Q: What is the target?

A: An ATP-cone domain-containing protein from the Microgenomates group. The site is a lysine-rich patch of helices and neighbouring strands and loops.

Q: The target sequence is: MVKDPPSRKATEGKEGGEKMADLQVQKKDGRLEAFDRSKILNGLIKSGASATEAESVTSQVENWASTAAVNNVIKTADIRTKVLELLRSVNPTVTASFEAYRKPV

The starting antibody Fv is: VH: QVQLVQSGAEVKKPGASVKVSCKASGYTFTDYAISWVRQAPGQGIEWMGWIIAKFDVTNYAQKVQGRVTMTTDRSTSTAYMDLRSLRSDDTAVYYCAREEWDRDDGFFSGFDPDVWGQGTTVTVSS VL: DVVMTQSPLSLPVTLGQPASISCRSSQSLVDGNNNNYLNWFQQRPGQSPRRLIYKASNRDSGVPDRFSGSGSGTDFTLKISRVEAEDVGFYYCMQYSQFPYTFGGGTKVEIK

Computed backbone of the complex, before any changes:
Amino acid sequence: MVKDPPSRKATEGKEGGEKMADLQVQKKDGRLEAFDRSKILNGLIKSGASATEAESVTSQVENWASTAAVNNVIKTADIRTKVLELLRSVNPTVTASFEAYRKPV
Amino acid sequence: QVQLVQSGAEVKKPGASVKVSCKASGYTFTDYAISWVRQAPGQGIEWMGWIIAKFDVTNYAQKVQGRVTMTTDRSTSTAYMDLRSLRSDDTAVYYCAREEWDRDDGFFSGFDPDVWGQGTTVTVSS
Amino acid sequence: DVVMTQSPLSLPVTLGQPASISCRSSQSLVDGNNNNYLNWFQQRPGQSPRRLIYKASNRDSGVPDRFSGSGSGTDFTLKISRVEAEDVGFYYCMQYSQFPYTFGGGTKVEIK
Repeated sequence: MVKDPPSRKATEGKEGGEKMADLQVQKKDGRLEAFDRSKILNGLIKSGASATEAESVTSQVENWASTAAVNNVIKTADIRTKVLELLRSVNPTVTASFEAYRKPV
Repeated sequence: QVQLVQSGAEVKKPGASVKVSCKASGYTFTDYAISWVRQAPGQGIEWMGWIIAKFDVTNYAQKVQGRVTMTTDRSTSTAYMDLRSLRSDDTAVYYCAREEWDRDDGFFSGFDPDVWGQGTTVTVSS
Repeated sequence: DVVMTQSPLSLPVTLGQPASISCRSSQSLVDGNNNNYLNWFQQRPGQSPRRLIYKASNRDSGVPDRFSGSGSGTDFTLKISRVEAEDVGFYYCMQYSQFPYTFGGGTKVEIK
């Protein structure tokens, strides 16, 4: 059974359902959280993508992630790699902006 | 201590422009995005766009695309929203708001500003 | 753009009584993971908005348990089980399923 997505303390609370679509993302620190397409969409928009570009890339990543996950878990680094792969064929300027967003050490 | 302080109220005629300022203090300005929203009298909140202060990357709502420019001045930690070719339906209270980043992956959360400016009333009338 | 419709526009309530606010979206806000991309915001008089509920039903930290959100897809509800004086103000739903993010027209809660 896929468990509730991890929350950042109490902020996000629990996610519903036991559906096989309860995809989890493993963050760099090992923590798990539920796959949240809005984070990808928001990041692309803030990197300068059009609404159409951002939605298209987000949907493709979402579909890919559901098949690429191992035991319903996918690594955040793999999501980032897939986003960059899709963006390079769509908008090089947005790709450069997106690549510039990195977690500080 | 974190604050966003906006410029004062404006009264404009149709066809004019308005530039609203949003001065940030109490945090590292370039680490956050600034969103701009507006609230017309008796209406809900409408998102207008945002700017990533570190990169000056912007994205605007389609409804105002071509009429709005969002900029920052990093030396004064100030964001600006310039709306041109004003129409009567641009009458609203304009807010700037700071958005936290989910910096783990370079992604952001959804729209969840943590600090808001006090609002700037812009009235467009003939 | 996704149109968000709230009702009622004005909601006078008696202290200690329940209040219920409806929000309907023109498109489904639920994804394949059963996430409903719908937030509720409170704007008290003279204050900036604050988030109360995220993903339709999850209370934010520090939000009293008298606030609850429910619904899925296109129909959502915010309930206040016992209205207190501090609950006066405007309440907005917002969708973030697709860009641009859009808000409902708001519901004014006031004590009668």

How should I read the results?

A: Every structure and effect on binding here comes from a computer model's assessment of the interface, not from measurement. Numbering runs sequentially along each chain. Antibody residues are marked heavy or light, and all others are the target's.

Q: What happens with heavy F55N and light F99L?

A: Predicted affinity is lower than at the start. Heavy F55 in CDR-H2 rested against A100 and Y101, and light F99 in CDR-L3 against I45 and A51. The new design cannot be placed reliably, but losing either aromatic ring may cost nonpolar contact.

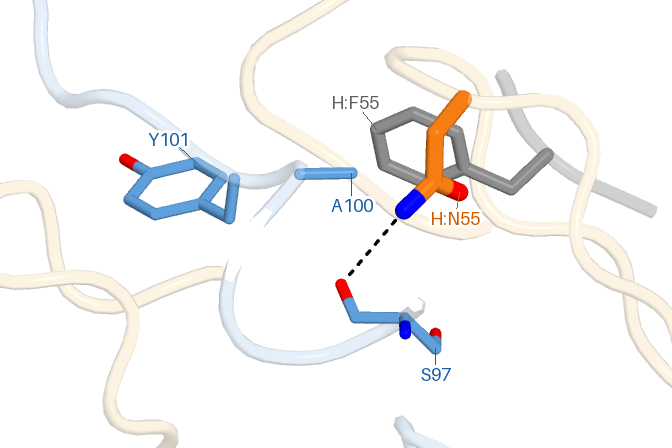
Heavy F55N near S97, A100 and Y101, with the old side chain gray, the new one orange and target residues blue. These views use one predicted model apiece and draw its polar contacts as dashes; only those that persist from model to model count as bonds in the text.

Q: And heavy W50F with heavy F107Y?

A: This also lowers predicted affinity, leaving the binding position uncertain. Heavy W50 covered I45 and K46, while heavy F107 in CDR-H3 sat among K39, I40, I79 and F98. A smaller ring may cover less, or a hydroxyl may suit that largely greasy pocket poorly.

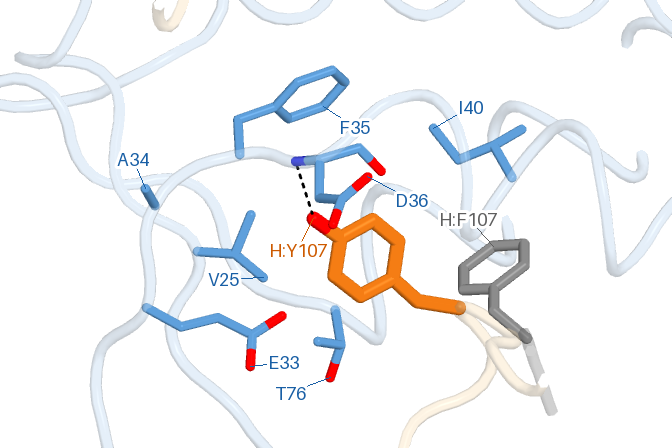
Heavy F107Y with F35, D36, I40 and T76.

Q: What about heavy A33D and heavy F108Q?

A: Predicted affinity is higher, making this the best design so far. Heavy A33 in CDR-H1 only grazed K46; aspartate forms a salt bridge with it and a hydrogen bond to Y101. Heavy F108 lay against N42, G43, K46 and Y101; glutamine keeps the K46 contact and bonds to N42 through its backbone. The new charge pair plausibly helps, though neither change appears alone.

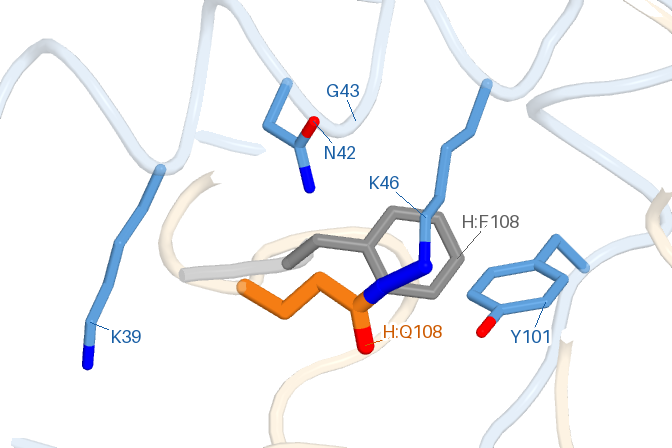
Heavy F108Q with K39, N42, G43, K46 and Y101.

Q: Building on that, how do heavy D104Y, heavy Q108T and light N33Y fare?

A: They give lower predicted affinity. Tyrosine at heavy 104 touches K27, K28 and T76, but the salt bridges to K27 and K103 disappear. Heavy T108 stays against K46 and makes a backbone bond with K39. Light Y33 in CDR-L1 touches L23 and F35 without asparagine's hydrogen bonds to their backbones. The added bulk may not repay the lost polar bonds.

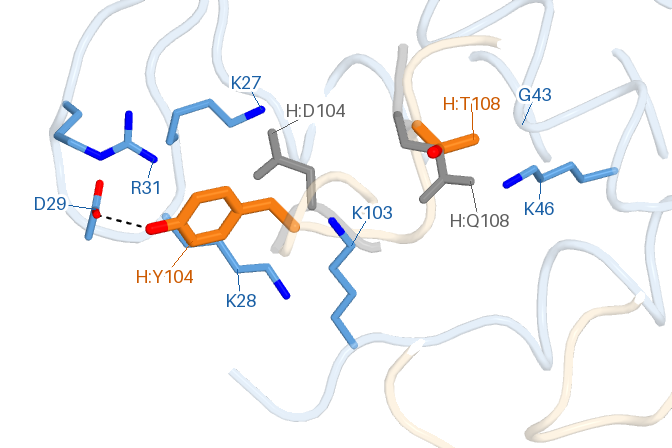
Heavy D104Y and Q108T with K27, K28, K46 and K103.

Q: What does light Y37K do alone?

A: Predicted affinity is much lower, and no dependable complex emerges. This CDR-L1 tyrosine bonded to D36 and the R37 backbone while leaning on R37 and S38. Lysine could pair with D36, but a flexible chain probably replaces a ring poorly here.

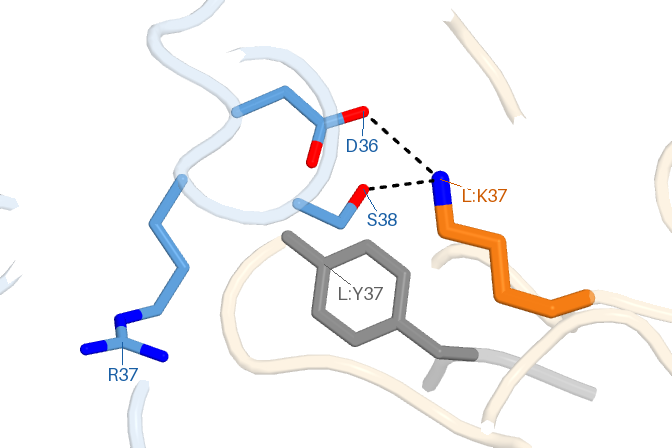
Light Y37K with D36, R37 and S38.

Q: How about heavy D105N, heavy S109G and light N33K?

A: The result is far lower predicted affinity, with the pose unresolved. Heavy D105 paired with K28, the heavy S109 backbone bonded to N42, and light N33 bonded to the target's backbone. Lost charge, a looser CDR-H3 or the long lysine could each contribute.

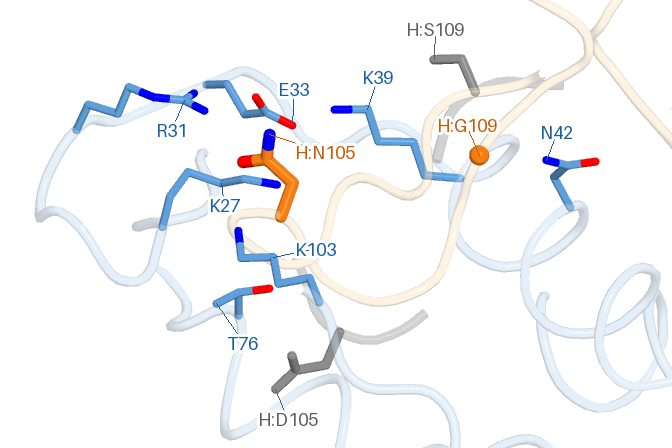
Heavy D105N and S109G, overlaid on the earlier pose, with K27, K39, N42 and T76.

Q: And light N33D by itself?

A: Predicted affinity is sharply lower, without a trustworthy pose. Asparagine touched M20 and bonded to the L23 and F35 backbones. Aspartate is similar in size but charged, and cannot donate a side-chain hydrogen bond, which suggests the neutral amide matters.

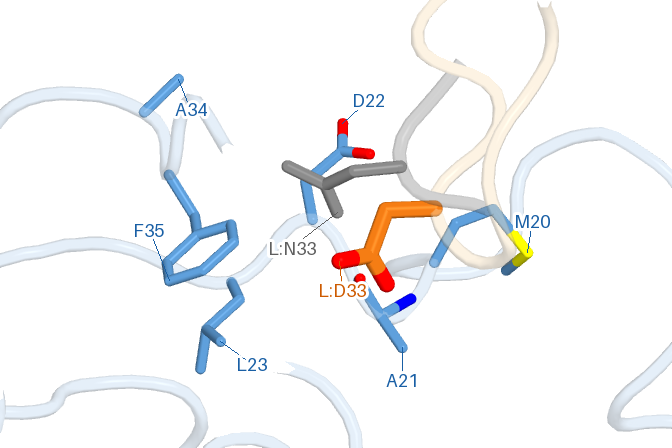
Light N33D with M20, D22, L23 and F35.

Q: What comes of light K55N?

A: Much lower predicted affinity, with uncertain placement. This CDR-L2 lysine formed a salt bridge with D36, which the shorter, neutral asparagine cannot reproduce. That likely explains the loss.

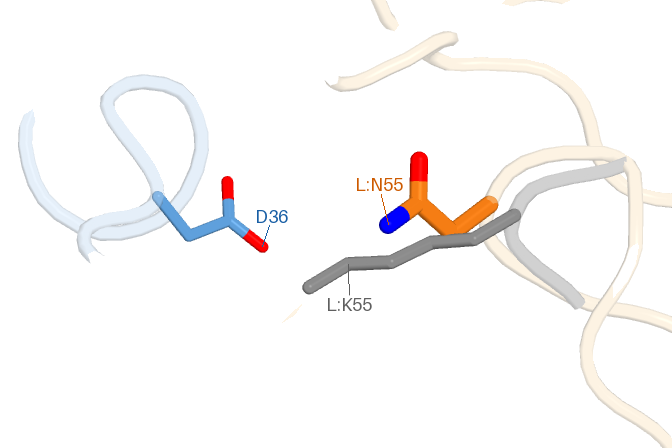
Light K55N with D36.

Q: Suppose light N33D comes with light G32S?

A: Predicted affinity is again far lower, and the pose unclear. Light G32 only brushed M20. Serine does not make up for replacing the backbone-binding asparagine, and its own effect remains unknown.

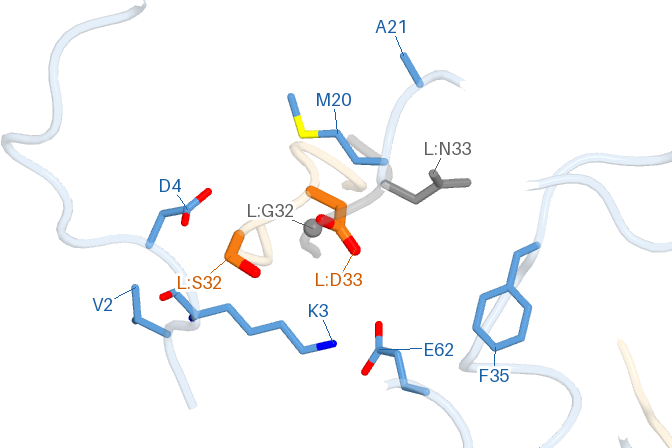
Light N33D and G32S with M20, A21, F35 and E62.

Q: What about heavy G106R and light D31F?

A: They leave predicted affinity much lower, with no settled arrangement. Heavy G106 skimmed K39, G43, F98 and Y101, where arginine may be too bulky and positive. Phenylalanine at light 31 removes a negative charge near E62, but may disturb the contact with R37.

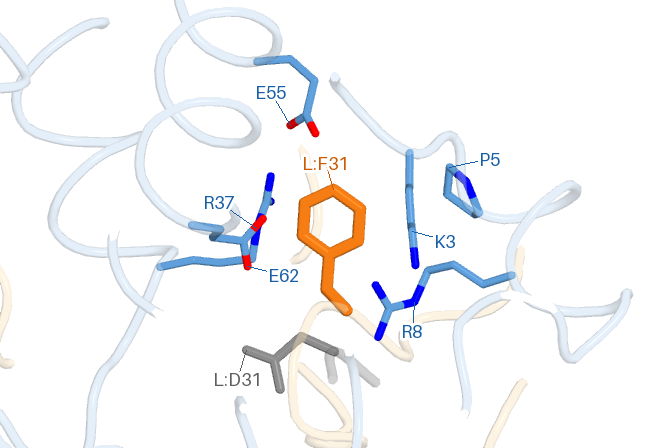
Light D31F, overlaid on the earlier pose, with R37, E55 and E62.

Q: How does light Y37H do?

A: Predicted affinity is higher, so it joins the best design so far. Histidine keeps the D36 hydrogen bond and S38 contact but gives up R37. Light N35 now touches D36, though light D31 also nears that like charge. A compact polar ring may fit better than tyrosine or lysine, but the contacts do not fully explain the gain.

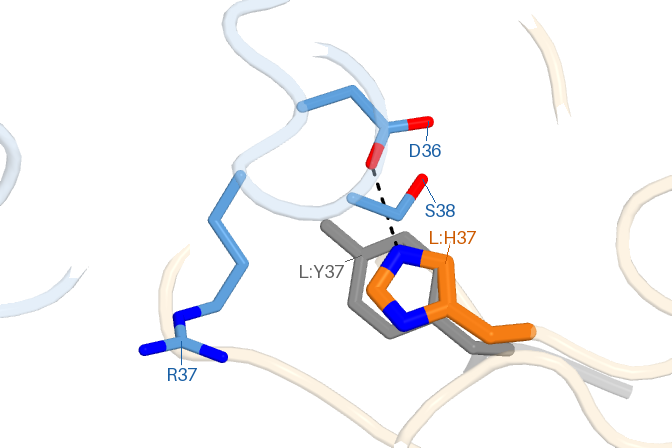
Light Y37H with D36, R37 and S38.

Q: From there, what about heavy F55Y and light Y101H?

A: Predicted affinity is far lower. Heavy Y55 still meets A100, and light H101 in CDR-L3 keeps the hydrogen bond to N42 but no longer nestles against it. These small differences hardly account for so large a drop.

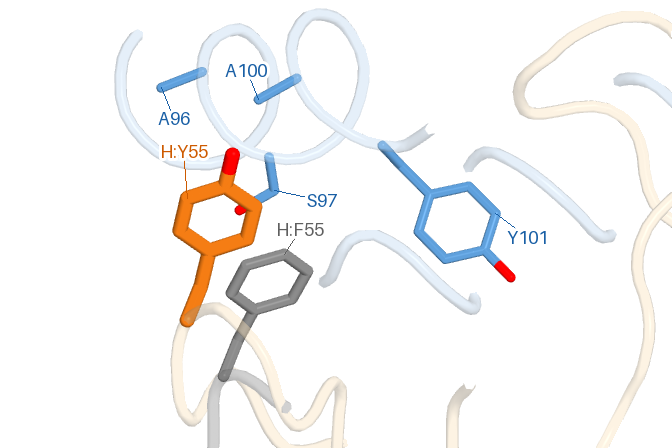
Heavy F55Y with S97, A100 and Y101.

Q: And heavy R103I, heavy S109D and light F99Y?

A: Together they lower predicted affinity. Heavy 103 goes from no lasting contact to brushing K103. Heavy D109 turns slight contacts into a K39 salt bridge and a backbone bond to N42, while light Y99 keeps I45 but loses A51. An extra salt bridge does not guarantee a better design.

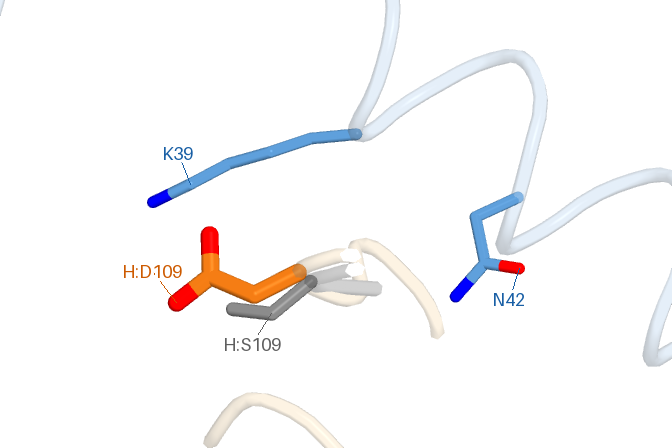
Heavy S109D with K39 and N42.

Q: What happens with heavy E99S and light S97P?

A: Predicted affinity is much lower, and the model cannot position the antibody with confidence. Serine cannot keep heavy E99's salt bridge to K46. Light S97 only grazed R37 and L41, but proline could distort CDR-L3.

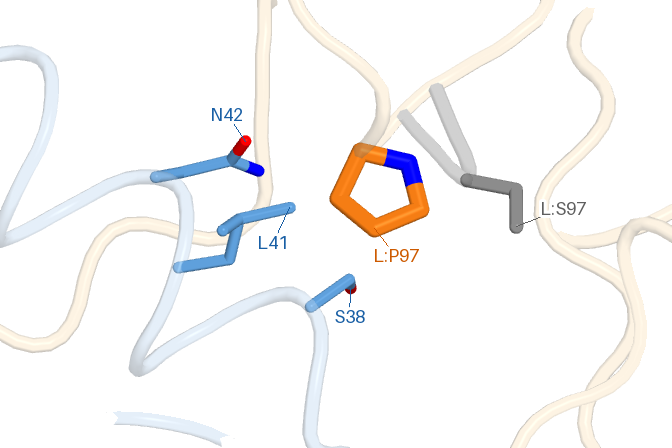
Light S97P, overlaid on the earlier pose, with S38, L41 and N42.

Q: How about heavy F55L, R103L and D105Q?

A: These give far lower predicted affinity and no reliable pose. Heavy R103 had no persistent partner, so likelier causes are losing heavy F55's ring against A100 or heavy D105's charge pairing with K28.

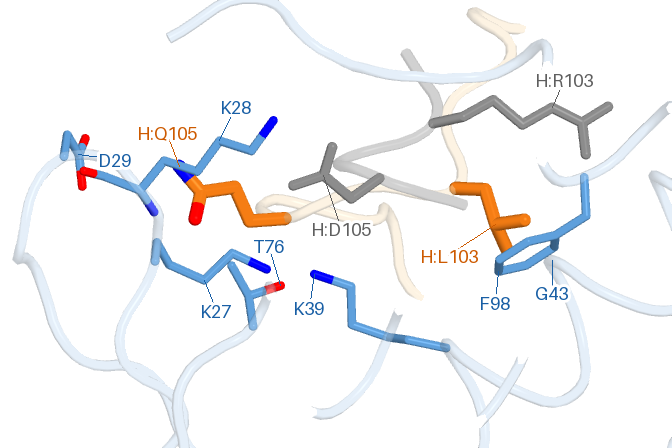
Heavy D105Q and R103L, overlaid on the earlier pose, with K27, K28, K39 and T76.

Q: What about heavy I52F, heavy W101F and light V30Q?

A: Predicted affinity is higher, and all three enter the best design so far. Heavy F52 meets Y101 as isoleucine did, perhaps with a better ring-to-ring fit. Heavy F101 gives up tryptophan's contact with Y101, and light 30 has no stable contact either way. Elsewhere, heavy D33 settles against K46, and light N33 against D22 and L23. No single change can take the credit.

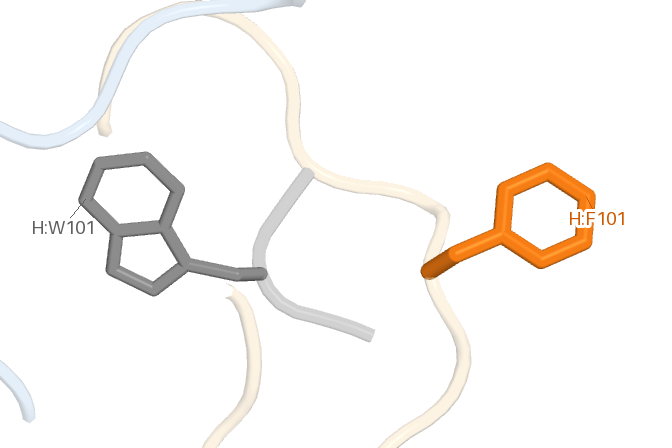
Heavy W101F, with the earlier antibody overlaid on the new pose and no target residue close enough to draw.

Q: And heavy E100L with heavy R103D?

A: Predicted affinity is about the same, so neither is kept. Heavy 100 stays out of regular contact. Heavy 103 trades faint contacts with Y101 and K103 for a K27 salt bridge, and heavy D102 pairs with K39. Heavy D104 already engaged both lysines, so more acids may add little.

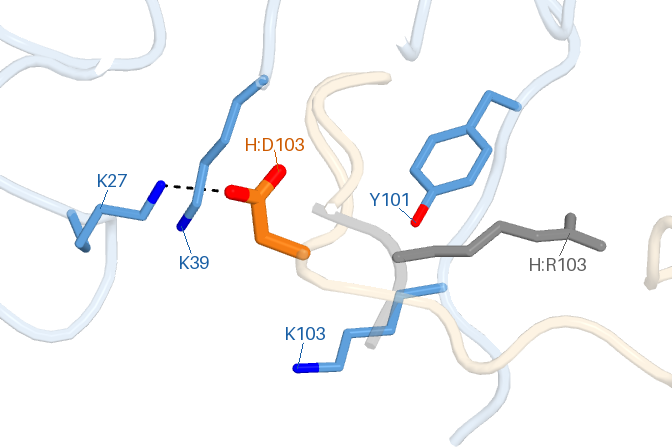
Heavy R103D with K27, K39, Y101 and K103.

Q: Which design is best overall?

A: The one carrying heavy A33D, I52F, W101F and F108Q with light V30Q and Y37H. Its predicted affinity is far higher than at the start, and its modelled interface is moderately confident.

Its sequence is: VH: QVQLVQSGAEVKKPGASVKVSCKASGYTFTDYDISWVRQAPGQGIEWMGWIFAKFDVTNYAQKVQGRVTMTTDRSTSTAYMDLRSLRSDDTAVYYCAREEFDRDDGFQSGFDPDVWGQGTTVTVSS VL: DVVMTQSPLSLPVTLGQPASISCRSSQSLQDGNNNNHLNWFQQRPGQSPRRLIYKASNRDSGVPDRFSGSGSGTDFTLKISRVEAEDVGFYYCMQYSQFPYTFGGGTKVEIK

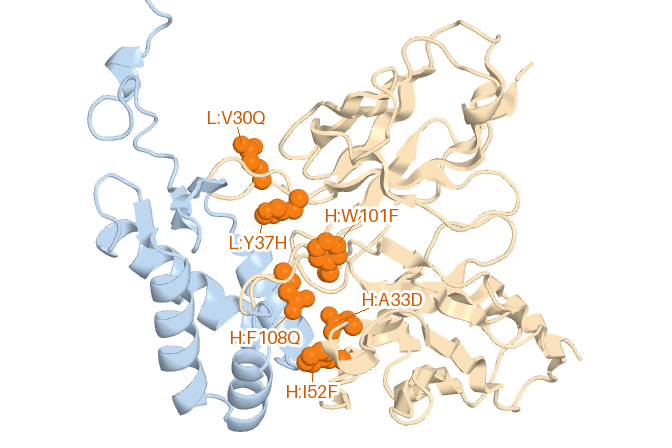
The final complex, with the target pale blue, the antibody pale orange and side chains that differ from the start as orange spheres.

Q: What does this target want from a binder?

A: The predictions favor acids facing its lysines: heavy D33 and E99 at K46, heavy D104 at K27 and K39, and heavy D105 at K28. They favor aromatics on its nonpolar surfaces: heavy F107 among I40, I79 and F98, heavy W50 and light F99 on I45, and heavy F52 and F55 on Y101 and A100. Light Y101 bonds to N42, and heavy Q108 to the K39 backbone. Much of this rests on combined changes.

The clearest evidence comes from single changes around F35 to S38, which favor a neutral amide at light 33, a compact polar ring at light 37 and a positive charge at light 55. The predictions argue against an acid at light 33, lysine at light 37 and breaking the D36 salt bridge. More tentatively, they discourage bulk at heavy 106, replacing the phenylalanines at heavy 55 and light 99, and adding acids for lysines that already have partners.